# Fitting a minibinder to an SCP2 domain from Larsenimonas

The surface this binder covers is rich in methionine, with a tryptophan among its greasy side chains and some threonines and positively charged residues alongside. It belongs to an SCP2 sterol-binding domain-containing protein from Larsenimonas.

Target sequence: MHSLIESIRERLENHFNPRAARGIRNVFVFDLTDEKTYTLLIDDGTMQFDQYRHPEPDITFITDSATLERIFNGEVSGTTAMMMGDIKAEGDWMVATRLKRLFKTIK

Starting binder, 87 residues: MKKLMKEFFKLLKKGGYSEKAILFIILAVFPDFDVDDYIEEFGDYDEEEYADESIEEIAARAKLTLSGDNKEISKLYKKIMKEKKKQ

Co-folded model of the target and the binder:
């Protein structure tokens, strides 16, 4: 069985730009209302997307898995989704803008 | 389209929006905007905040601004959206 979150993990892995992640360490937590909590850890050219809650996130997003997939597919920008109320974020907004550089499908 | 973006940016700075709010609104209106161009074109501006806004407050202000709460900005926004339809 192939879940929506497994599809998201595969897309992140396939479109990750490790060169853009050199010298960067950032922690993104995703609180999914229809799933469990996931953490995207970016660490000096590597990424890890797994089911756990990192204790010290730079930013935490609250949304559902379908909205997250649309953002990661480039179907809607993160800022548009925030204005529509489809995704909320707590933390460092400037860190959130790095996702566009790290993953080529993110708008 | 770059000309319209620079005009939009100038109106935002004049309107008293923080740097974070300006970047948020620019990305909402120009989703293909490259954040690296922001730093290169407009400088790595001082991180001092004139207003300490949460991301949720920034998003709410952006929605109100673009829907008409700021007449100059919303008028230019409508012009930009009309130009996008022609493309």
């Amino acid at each position: 069985m192939h879940s929506l979150i497994e599809s998201i993990r595969e897309r992140l892995e396939n479109h990750f730009n490790p060169r853009a992640a050199r010298g960067i360490r950032n922690v993104f937590v995703f609180d999914l209302t229809d799933e469990k909590t996931y953490t995207l850890l970016i660490d000096d050219g590597t990424m890890q997307f797994d089911q756990y809650r990192h204790p010290e996130p730079d930013i935490t997003f609250i949304t559902d898995s379908a909205t997250l997939e649309r953002i990661f597919n480039g179907e809607v920008s993160g800022t548009t989704a925030m204005m529509m109320g489809d995704i909320k974020a707590e933390g460092d907004w400037m860190v959130a803008t790095r996702l566009k550089r790290l993953f080529k499908t993110i708008k | 389209m770059k000309k319209l973006m620079k005009e939009f940016f100038k109106l935002l700075k004049k309107g008293g929006y923080s740097e974070k709010a300006i970047l948020f609104i620019i990305l909402a209106v120009f989703p293909d905007f490259d954040v690296d161009d922001y730093i290169e074109e407009f400088g790595d501006y001082d991180e001092e905040e004139y207003a300490d806004e949460s991301i949720e407050e920034i998003a709410a202000r952006a929605k109100l601004t673009l829907s008409g709460d700021n007449k100059e900005i919303s008028k230019l926004y409508k012009k930009i959206m009309k130009e996008k339809k022609k493309q």

The binder's second and fourth helices meet target Met82, Met83 and Trp93, while its third helix and a nearby loop reach Thr97, Lys100 and Arg101. Every structure and binding effect here comes from computation, and none is an experimental result. Each variant makes one or more swaps in the template, the best binder so far.

## 1. Leu27Asp

Binder Leu27, in helix 2, rests against target Trp93. What happens with an aspartate there?

Predicted binding is weaker, and the template stays. The variant has no reliable pose, but a carboxylate is costly to shield from water and probably covers an indole ring poorly.

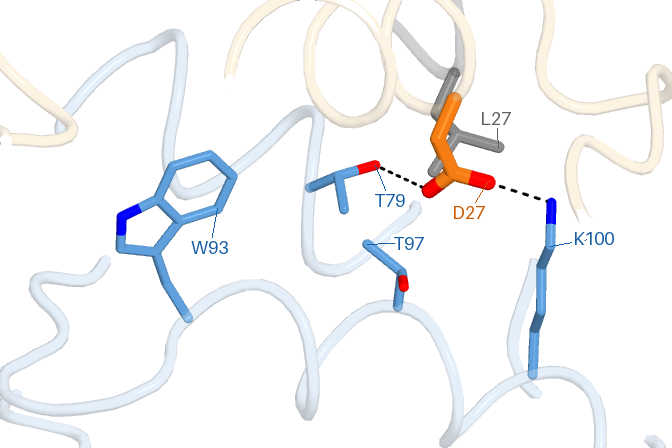
Leu27Asp near target Thr79, Trp93, Thr97 and Lys100, with the old side chain gray, the new one orange and the target's residues blue. Throughout, dashed lines are the polar contacts of just the one model drawn; the text goes by what most predictions agree on, which may be fewer bonds.

## 2. Phe24His, Leu27Gln, Pro31Ser

Binder Phe24 touches target Thr79, Met82, Met83 and Trp93. Leu27 shares Trp93, and the backbone of loop residue Pro31 hydrogen-bonds to target Lys100. How do polar side chains fare at all three?

They make predicted binding far weaker, with no dependable placement. Lost hydrophobic contact is a likely cause, though the swaps cannot be separated.

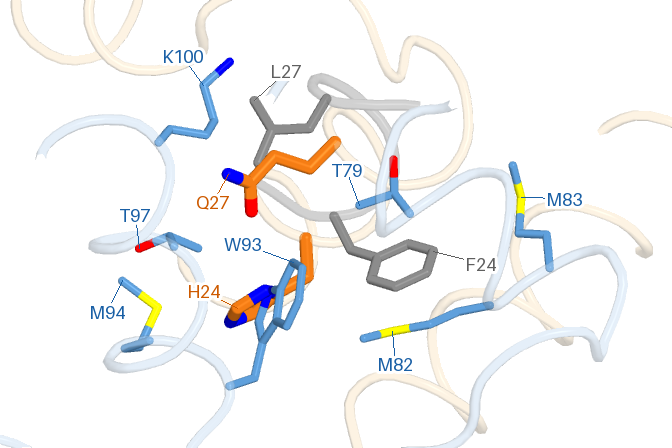
Phe24His and Leu27Gln, overlaid on the template's pose, near target Met82, Met83 and Trp93.

## 3. Phe24Tyr, Pro31Met, Ala59Gly

Binder Phe24 sits among the methionines, Pro31 meets target Lys100, and Ala59 in helix 4 touches target Met82. What follows from adding a hydroxyl to the ring and changing the other two?

Predicted binding is much weaker, and the pose is uncertain. The hydroxyl may lack a partner, while losing proline and gaining glycine could each loosen the backbone.

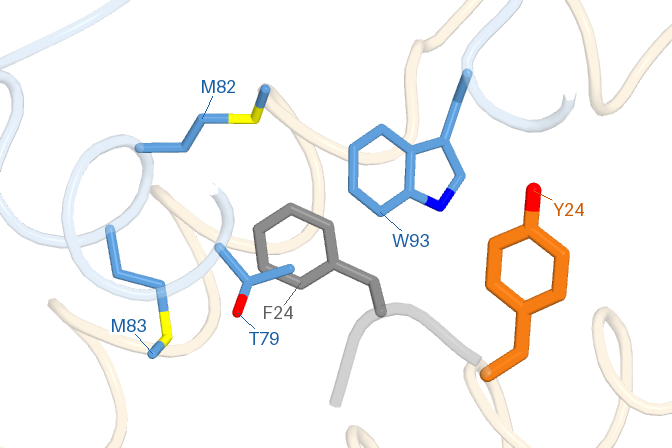
Phe24Tyr, overlaid on the template's pose, with target Thr79, Met82, Met83 and Trp93.

## 4. Phe33Val

Binder Phe33, in a loop, only grazes target Lys100. Does its size matter?

With valine, predicted binding is stronger, and this variant becomes the template. Val33 also just brushes Lys100, so the contacts leave the gain unexplained.

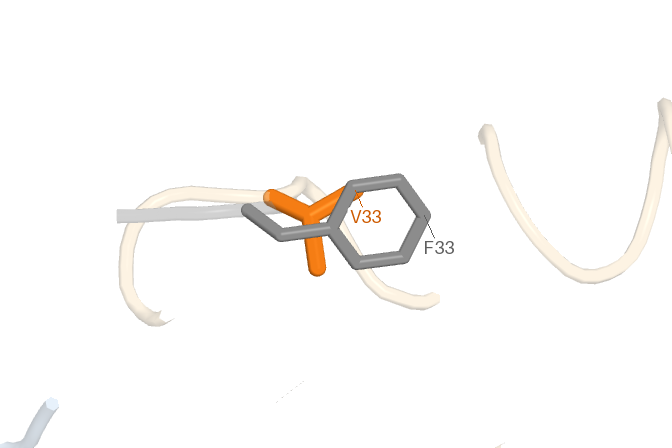
Phe33Val, with no target residue near enough to draw.

## 5. Lys20Arg, Phe24Val

In this template, binder Lys20 skims target Trp93, one helical turn from Phe24 and its hydrophobic partners. What if position 20 keeps its charge and position 24 shrinks?

The result is far weaker predicted binding and no trustworthy pose. Valine probably cannot span the space from Met83 to Trp93, although the arginine may contribute too.

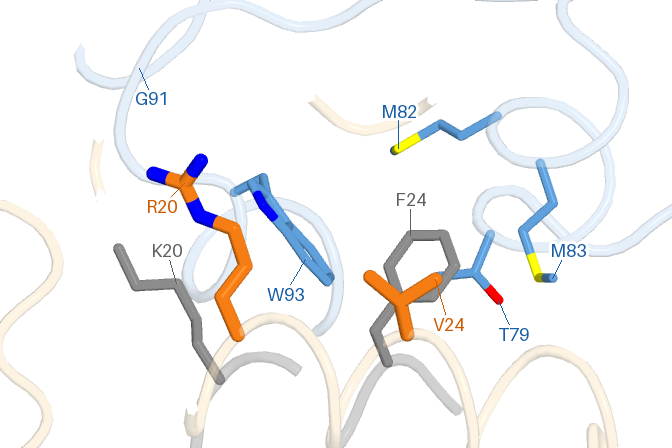
Phe24Val and Lys20Arg near target Thr79, Met82, Met83 and Trp93.

## 6. Lys20Ile, Val33Gln, Asp36Asn

Binder Lys20 and Val33 lie at the fringes of target Trp93 and Lys100, while Asp36 in helix 3 forms a salt bridge with target Arg101. How does the interface respond to this trio?

Predicted binding becomes much weaker, with no settled arrangement. Neutral asparagine cannot keep the salt bridge, which is one plausible cause among three swaps.

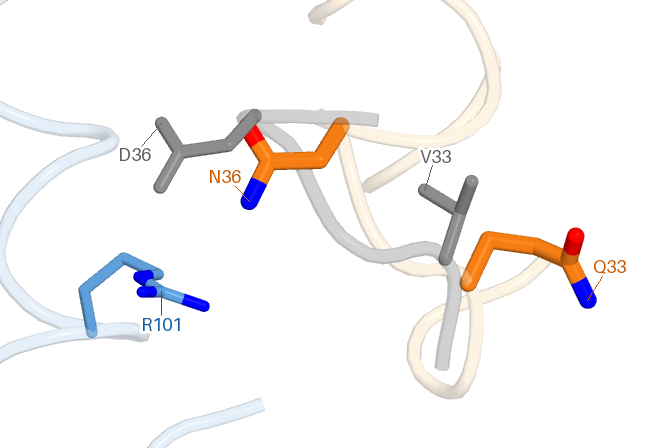
Asp36Asn and Val33Gln, overlaid on the template's pose, with target Arg101.

## 7. Pro31Thr, Ala62Tyr, Lys63Ile

Binder Pro31 bonds through its backbone to target Lys100, and Ala62 and Lys63 in helix 4 both touch target Met83. What does a ring beside a branched side chain do here?

The variant is predicted to bind far more weakly and cannot be placed with confidence. Tyrosine may crowd Met83, but either other swap could also be responsible.

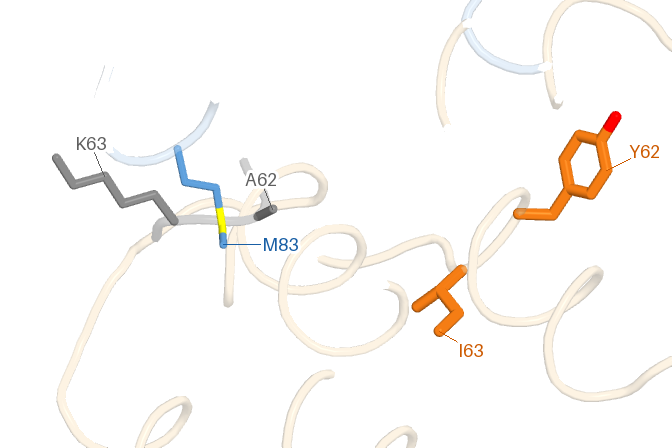
Ala62Tyr and Lys63Ile, overlaid on the template's pose, beside target Met83.

## 8. Phe24Met

Binder Phe24 lies against target Thr79, Met82, Met83 and Trp93. Is methionine, also large and hydrophobic, equivalent?

This swap alone makes predicted binding far weaker and leaves the pose in doubt. Hydrophobicity seems insufficient: a flat, rigid ring probably fits between the sulfur-bearing chains and the indole better than a flexible chain does.

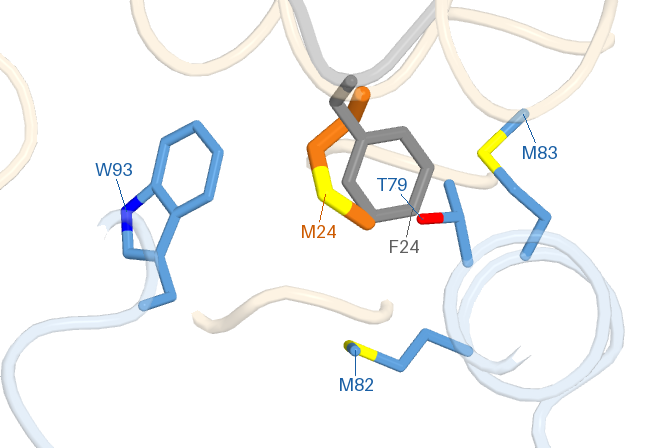
Phe24Met among target Thr79, Met82, Met83 and Trp93.

## 9. Ile55Ala, Lys63Leu, Leu66His

Along helix 4, binder Ile55 contacts target Ala89 and Trp93, while Lys63 and Leu66 contact target Met83. What comes of redistributing the hydrophobic bulk?

Much weaker predicted binding follows, without a credible pose. Alanine may leave a gap by Trp93 and histidine may suit Met83 poorly, but neither is tested alone.

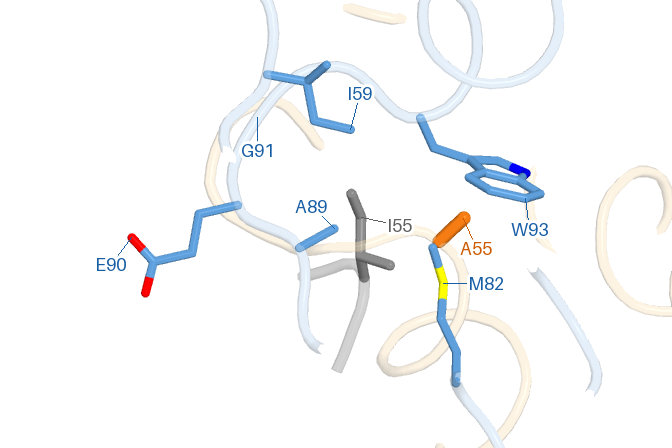
Ile55Ala, overlaid on the template's pose, near target Met82, Ala89 and Trp93.

## 10. Phe24Gln

How does glutamine behave in place of binder Phe24, between target Thr79, Met82, Met83 and Trp93?

Predicted binding is far weaker, and no firm pose emerges. Glutamine loses the ring, as methionine did, and probably adds the cost of burying an amide among greasy neighbors.

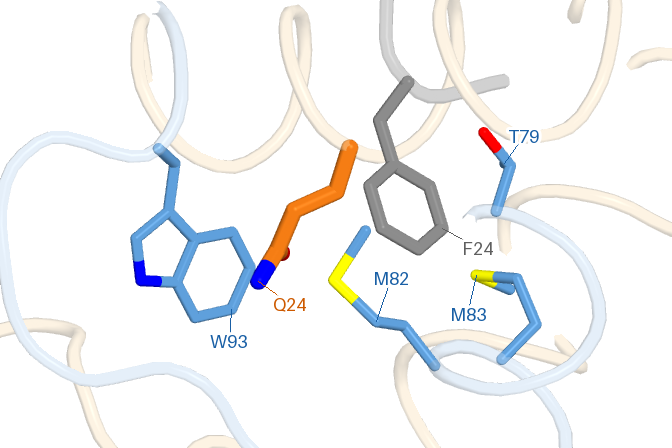
Phe24Gln with target Thr79, Met82, Met83 and Trp93.

## 11. Phe24Tyr, Ala59Tyr, Lys63Thr

Binder Phe24 and Ala59 share target Met82, and Lys63 touches target Met83. What do two tyrosines and a threonine make of this patch?

They leave predicted binding much weaker and the placement unresolved. The tyrosines may overfill the space, though the shorter side chain at 63 could matter as well.

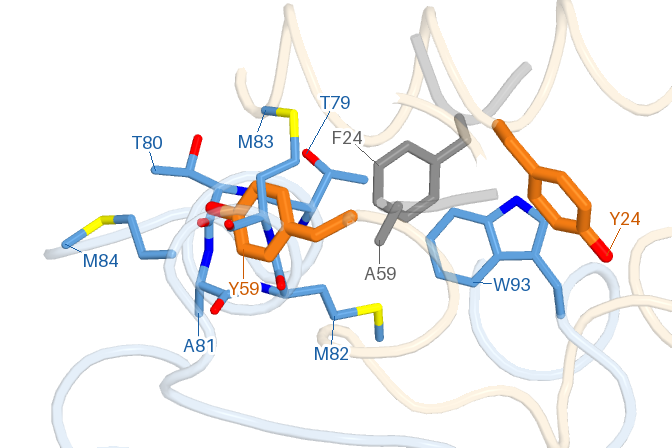
Phe24Tyr and Ala59Tyr, overlaid on the template's pose, near target Met82, Met83, Met84 and Trp93.

## 12. Glu47Asp, Ile55Val, Lys63Met

Binder loop residue Glu47 sits near the like charge of target Asp92. Ile55 touches target Ala89 and Trp93, and Lys63 touches target Met83. What is the effect of three fairly conservative swaps?

Predicted binding is far weaker, with no convincing pose. Aspartate keeps the negative charge, valine shortens the reach toward Trp93, and methionine removes an amino group. Which matters most is unknown.

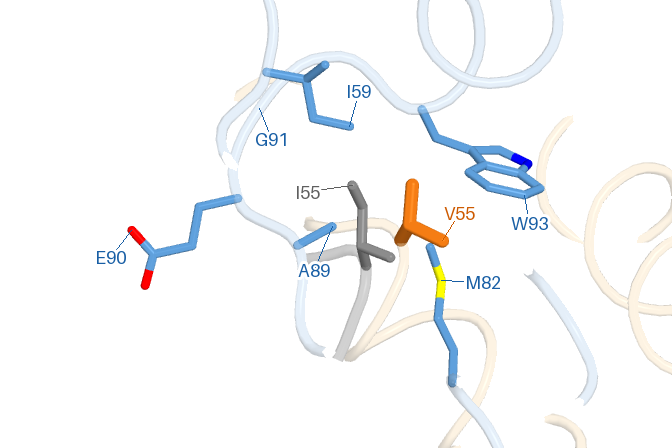
Ile55Val, overlaid on the template's pose, near target Met82, Ala89 and Trp93.

## 13. Glu56Asn

Binder Glu56, in helix 4, has no lasting contact with the target. What does a shorter, neutral side chain change?

It gives stronger predicted binding and is carried forward. Asn56 lies against target Lys88 and hydrogen-bonds to the backbone of target Ala89. Binder Ile55 gains Met82, while Leu27 loses a contact with Lys100. Unlike a carboxylate, the amide can donate a hydrogen bond as well as accept one, which probably suits this target strand.

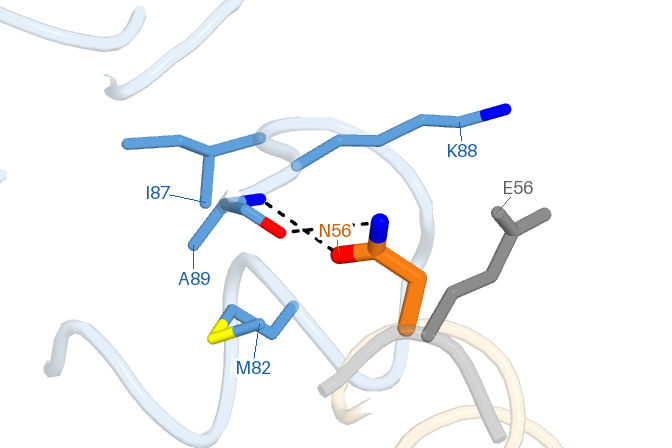
Glu56Asn beside target Met82, Ile87, Lys88 and Ala89.

## 14. Lys20Phe, Tyr45Phe

Neither binder Lys20 nor loop residue Tyr45 now touches the target consistently. What happens with phenylalanine at both?

Predicted binding is stronger, and both swaps join the template. Phe20 covers target Trp93 and Met94, and Phe45 also meets Met94, so a wider hydrophobic contact is the likely reason, with the credit undivided.

Elsewhere, binder Ala28 gains contact with target Thr79 and a backbone hydrogen bond to Thr80, and Lys63 bonds to the target's Met84 backbone. Binder Leu27 loses Thr97, and Ala59 loses Met83.

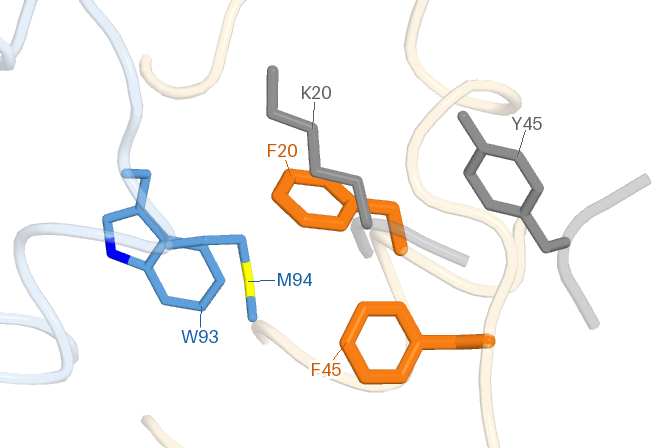
Lys20Phe and Tyr45Phe with target Trp93 and Met94.

## 15. Glu49Lys, Lys63Arg, Lys85Ala

Binder Lys63 touches target Met84 and bonds to its backbone, whereas Glu49 in a loop and Lys85 in helix 5 make no steady contact. How does this rearrangement of charges play out?

The variant is predicted to bind more strongly and becomes the template. Arg63 lies along target Met83 and Met84 and hydrogen-bonds to the backbones of Met82 and Met83. Binder Val29 gains Met83, while Phe45 loses Met94 and Ile55 loses Ala89.

Arginine's broad donor group plausibly suits exposed backbone carbonyls. Lys49 and Ala85 stay clear of the target, but their effects cannot be excluded.

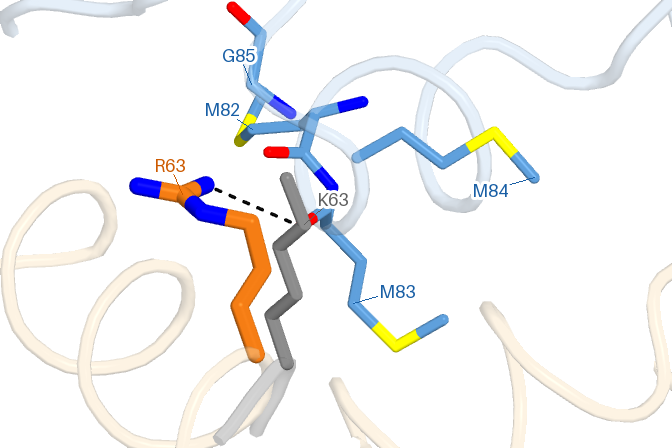
Lys63Arg beside target Met82, Met83, Met84 and Gly85.

## 16. Lys6Arg, Leu64Ala, Ser67Glu

Binder Lys6 in helix 1, and Leu64 and Ser67 in helix 4, all lack regular target contacts. Do such positions matter?

Predicted binding is weaker, so the template stands. The new residues make no steady contact either, yet binder Arg63 trades its bonds to the Met82 and Met83 backbones for one to Met84. Val29 loses Met83, while Phe45 and Ile55 regain Met94 and Ala89. A shift in helix 4's packing might be responsible.

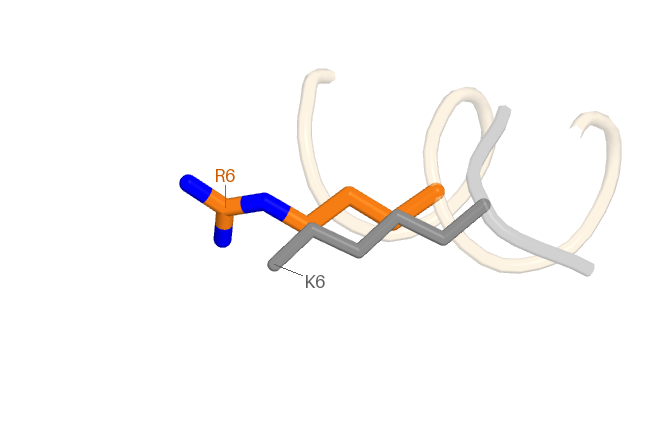
Lys6Arg, with no target residue within drawing range.

## 17. Gly15Ala, Ile39Tyr, Glu47Pro

Binder Glu47 now rests on target Met94, while Gly15 in helix 1 and Ile39 in helix 3 have no stable target partner. What do these three swaps bring?

They bring stronger predicted binding, and all are kept. Pro47 retains Met94, Tyr39 skims it, and Ala15 makes no steady contact. Binder Ala59 moves from Met82 to Met83, Asp34 loses Lys100, and Arg63 loses its bond to the Met82 backbone.

The contacts explain little. Proline may stiffen the loop while removing a charge near target Asp92, and alanine may steady helix 1.

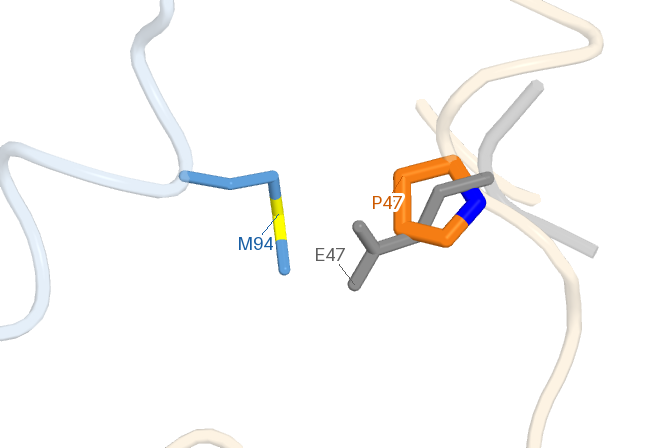
Glu47Pro beside target Met94.

## 18. Ala59Leu

Binder Ala59 touches target Met83. What does a larger hydrophobic side chain do there?

Predicted binding is far weaker, and alanine stays. Leu59 reaches both Met82 and Met83, but helix 2 rearranges. Binder Phe20 and Leu23 lose Trp93, Phe24 trades Thr79 for Met94 and Thr97, and the Leu27 backbone bonds to Thr79. Leucine probably acts as a wedge, gaining local contact at the expense of the wider fit.

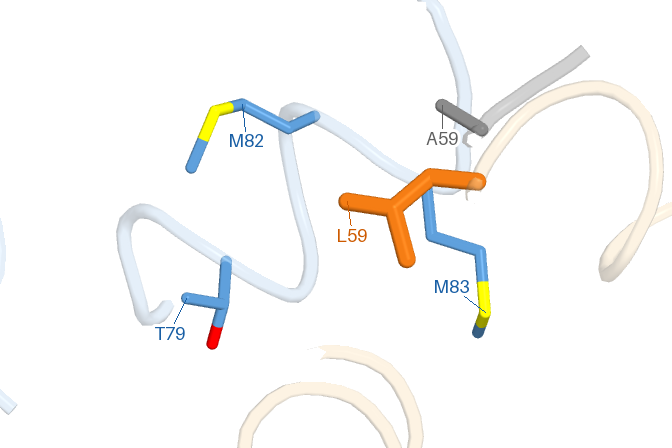
Ala59Leu near target Thr79, Met82 and Met83.

## What this target wants

The best design is variant 17, which carries the swaps from variants 4, 13, 14, 15 and 17. Its predicted binding is far stronger than the starting binder's, and its modelled interface is confident.

Final sequence: MKKLMKEFFKLLKKAGYSEFAILFIILAVFPDVDVDDYYEEFGDFDPEKYADESINEIAARARLTLSGDNKEISKLYKKIMKEKAKQ

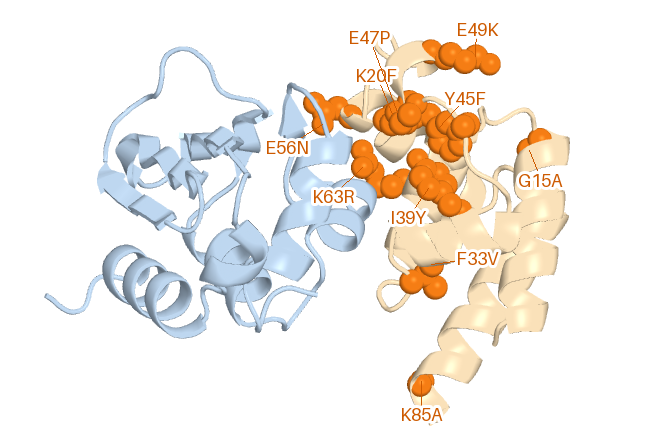
The final complex, with the target pale blue, the binder pale orange and the side chains that differ from the start as orange spheres.

The predictions favor a hydrophobic center built on binder Phe24, which spans target Thr79, Met82, Met83 and Trp93. Every variant replacing it is predicted to bind far more weakly, including the single swaps to methionine and glutamine. Binder Phe20, Leu23, Leu27 and Ile55 cover target Trp93, while Phe20, Leu23, Val35 and Pro47 meet Met94. Target Met83 is surrounded by binder Ala28, Val29, Ala59, Ala62 and Leu66, with a small side chain favored at 59.

At the rim, the predictions favor well-placed polar groups. Binder Asn56 hydrogen-bonds to the target's Ala89 backbone and, in the final model, to Glu90. Binder Arg63 bonds to the Met83 backbone, Asp36 pairs with target Arg101, and the backbones of Ala28 and Pro31 bond to target Thr80 and Lys100. Of these positions, only 56 is tested alone.

The clearest things to avoid, by these predictions, are losing the phenylalanine at 24, putting an acid at 27 beside Trp93, and adding bulk at 59.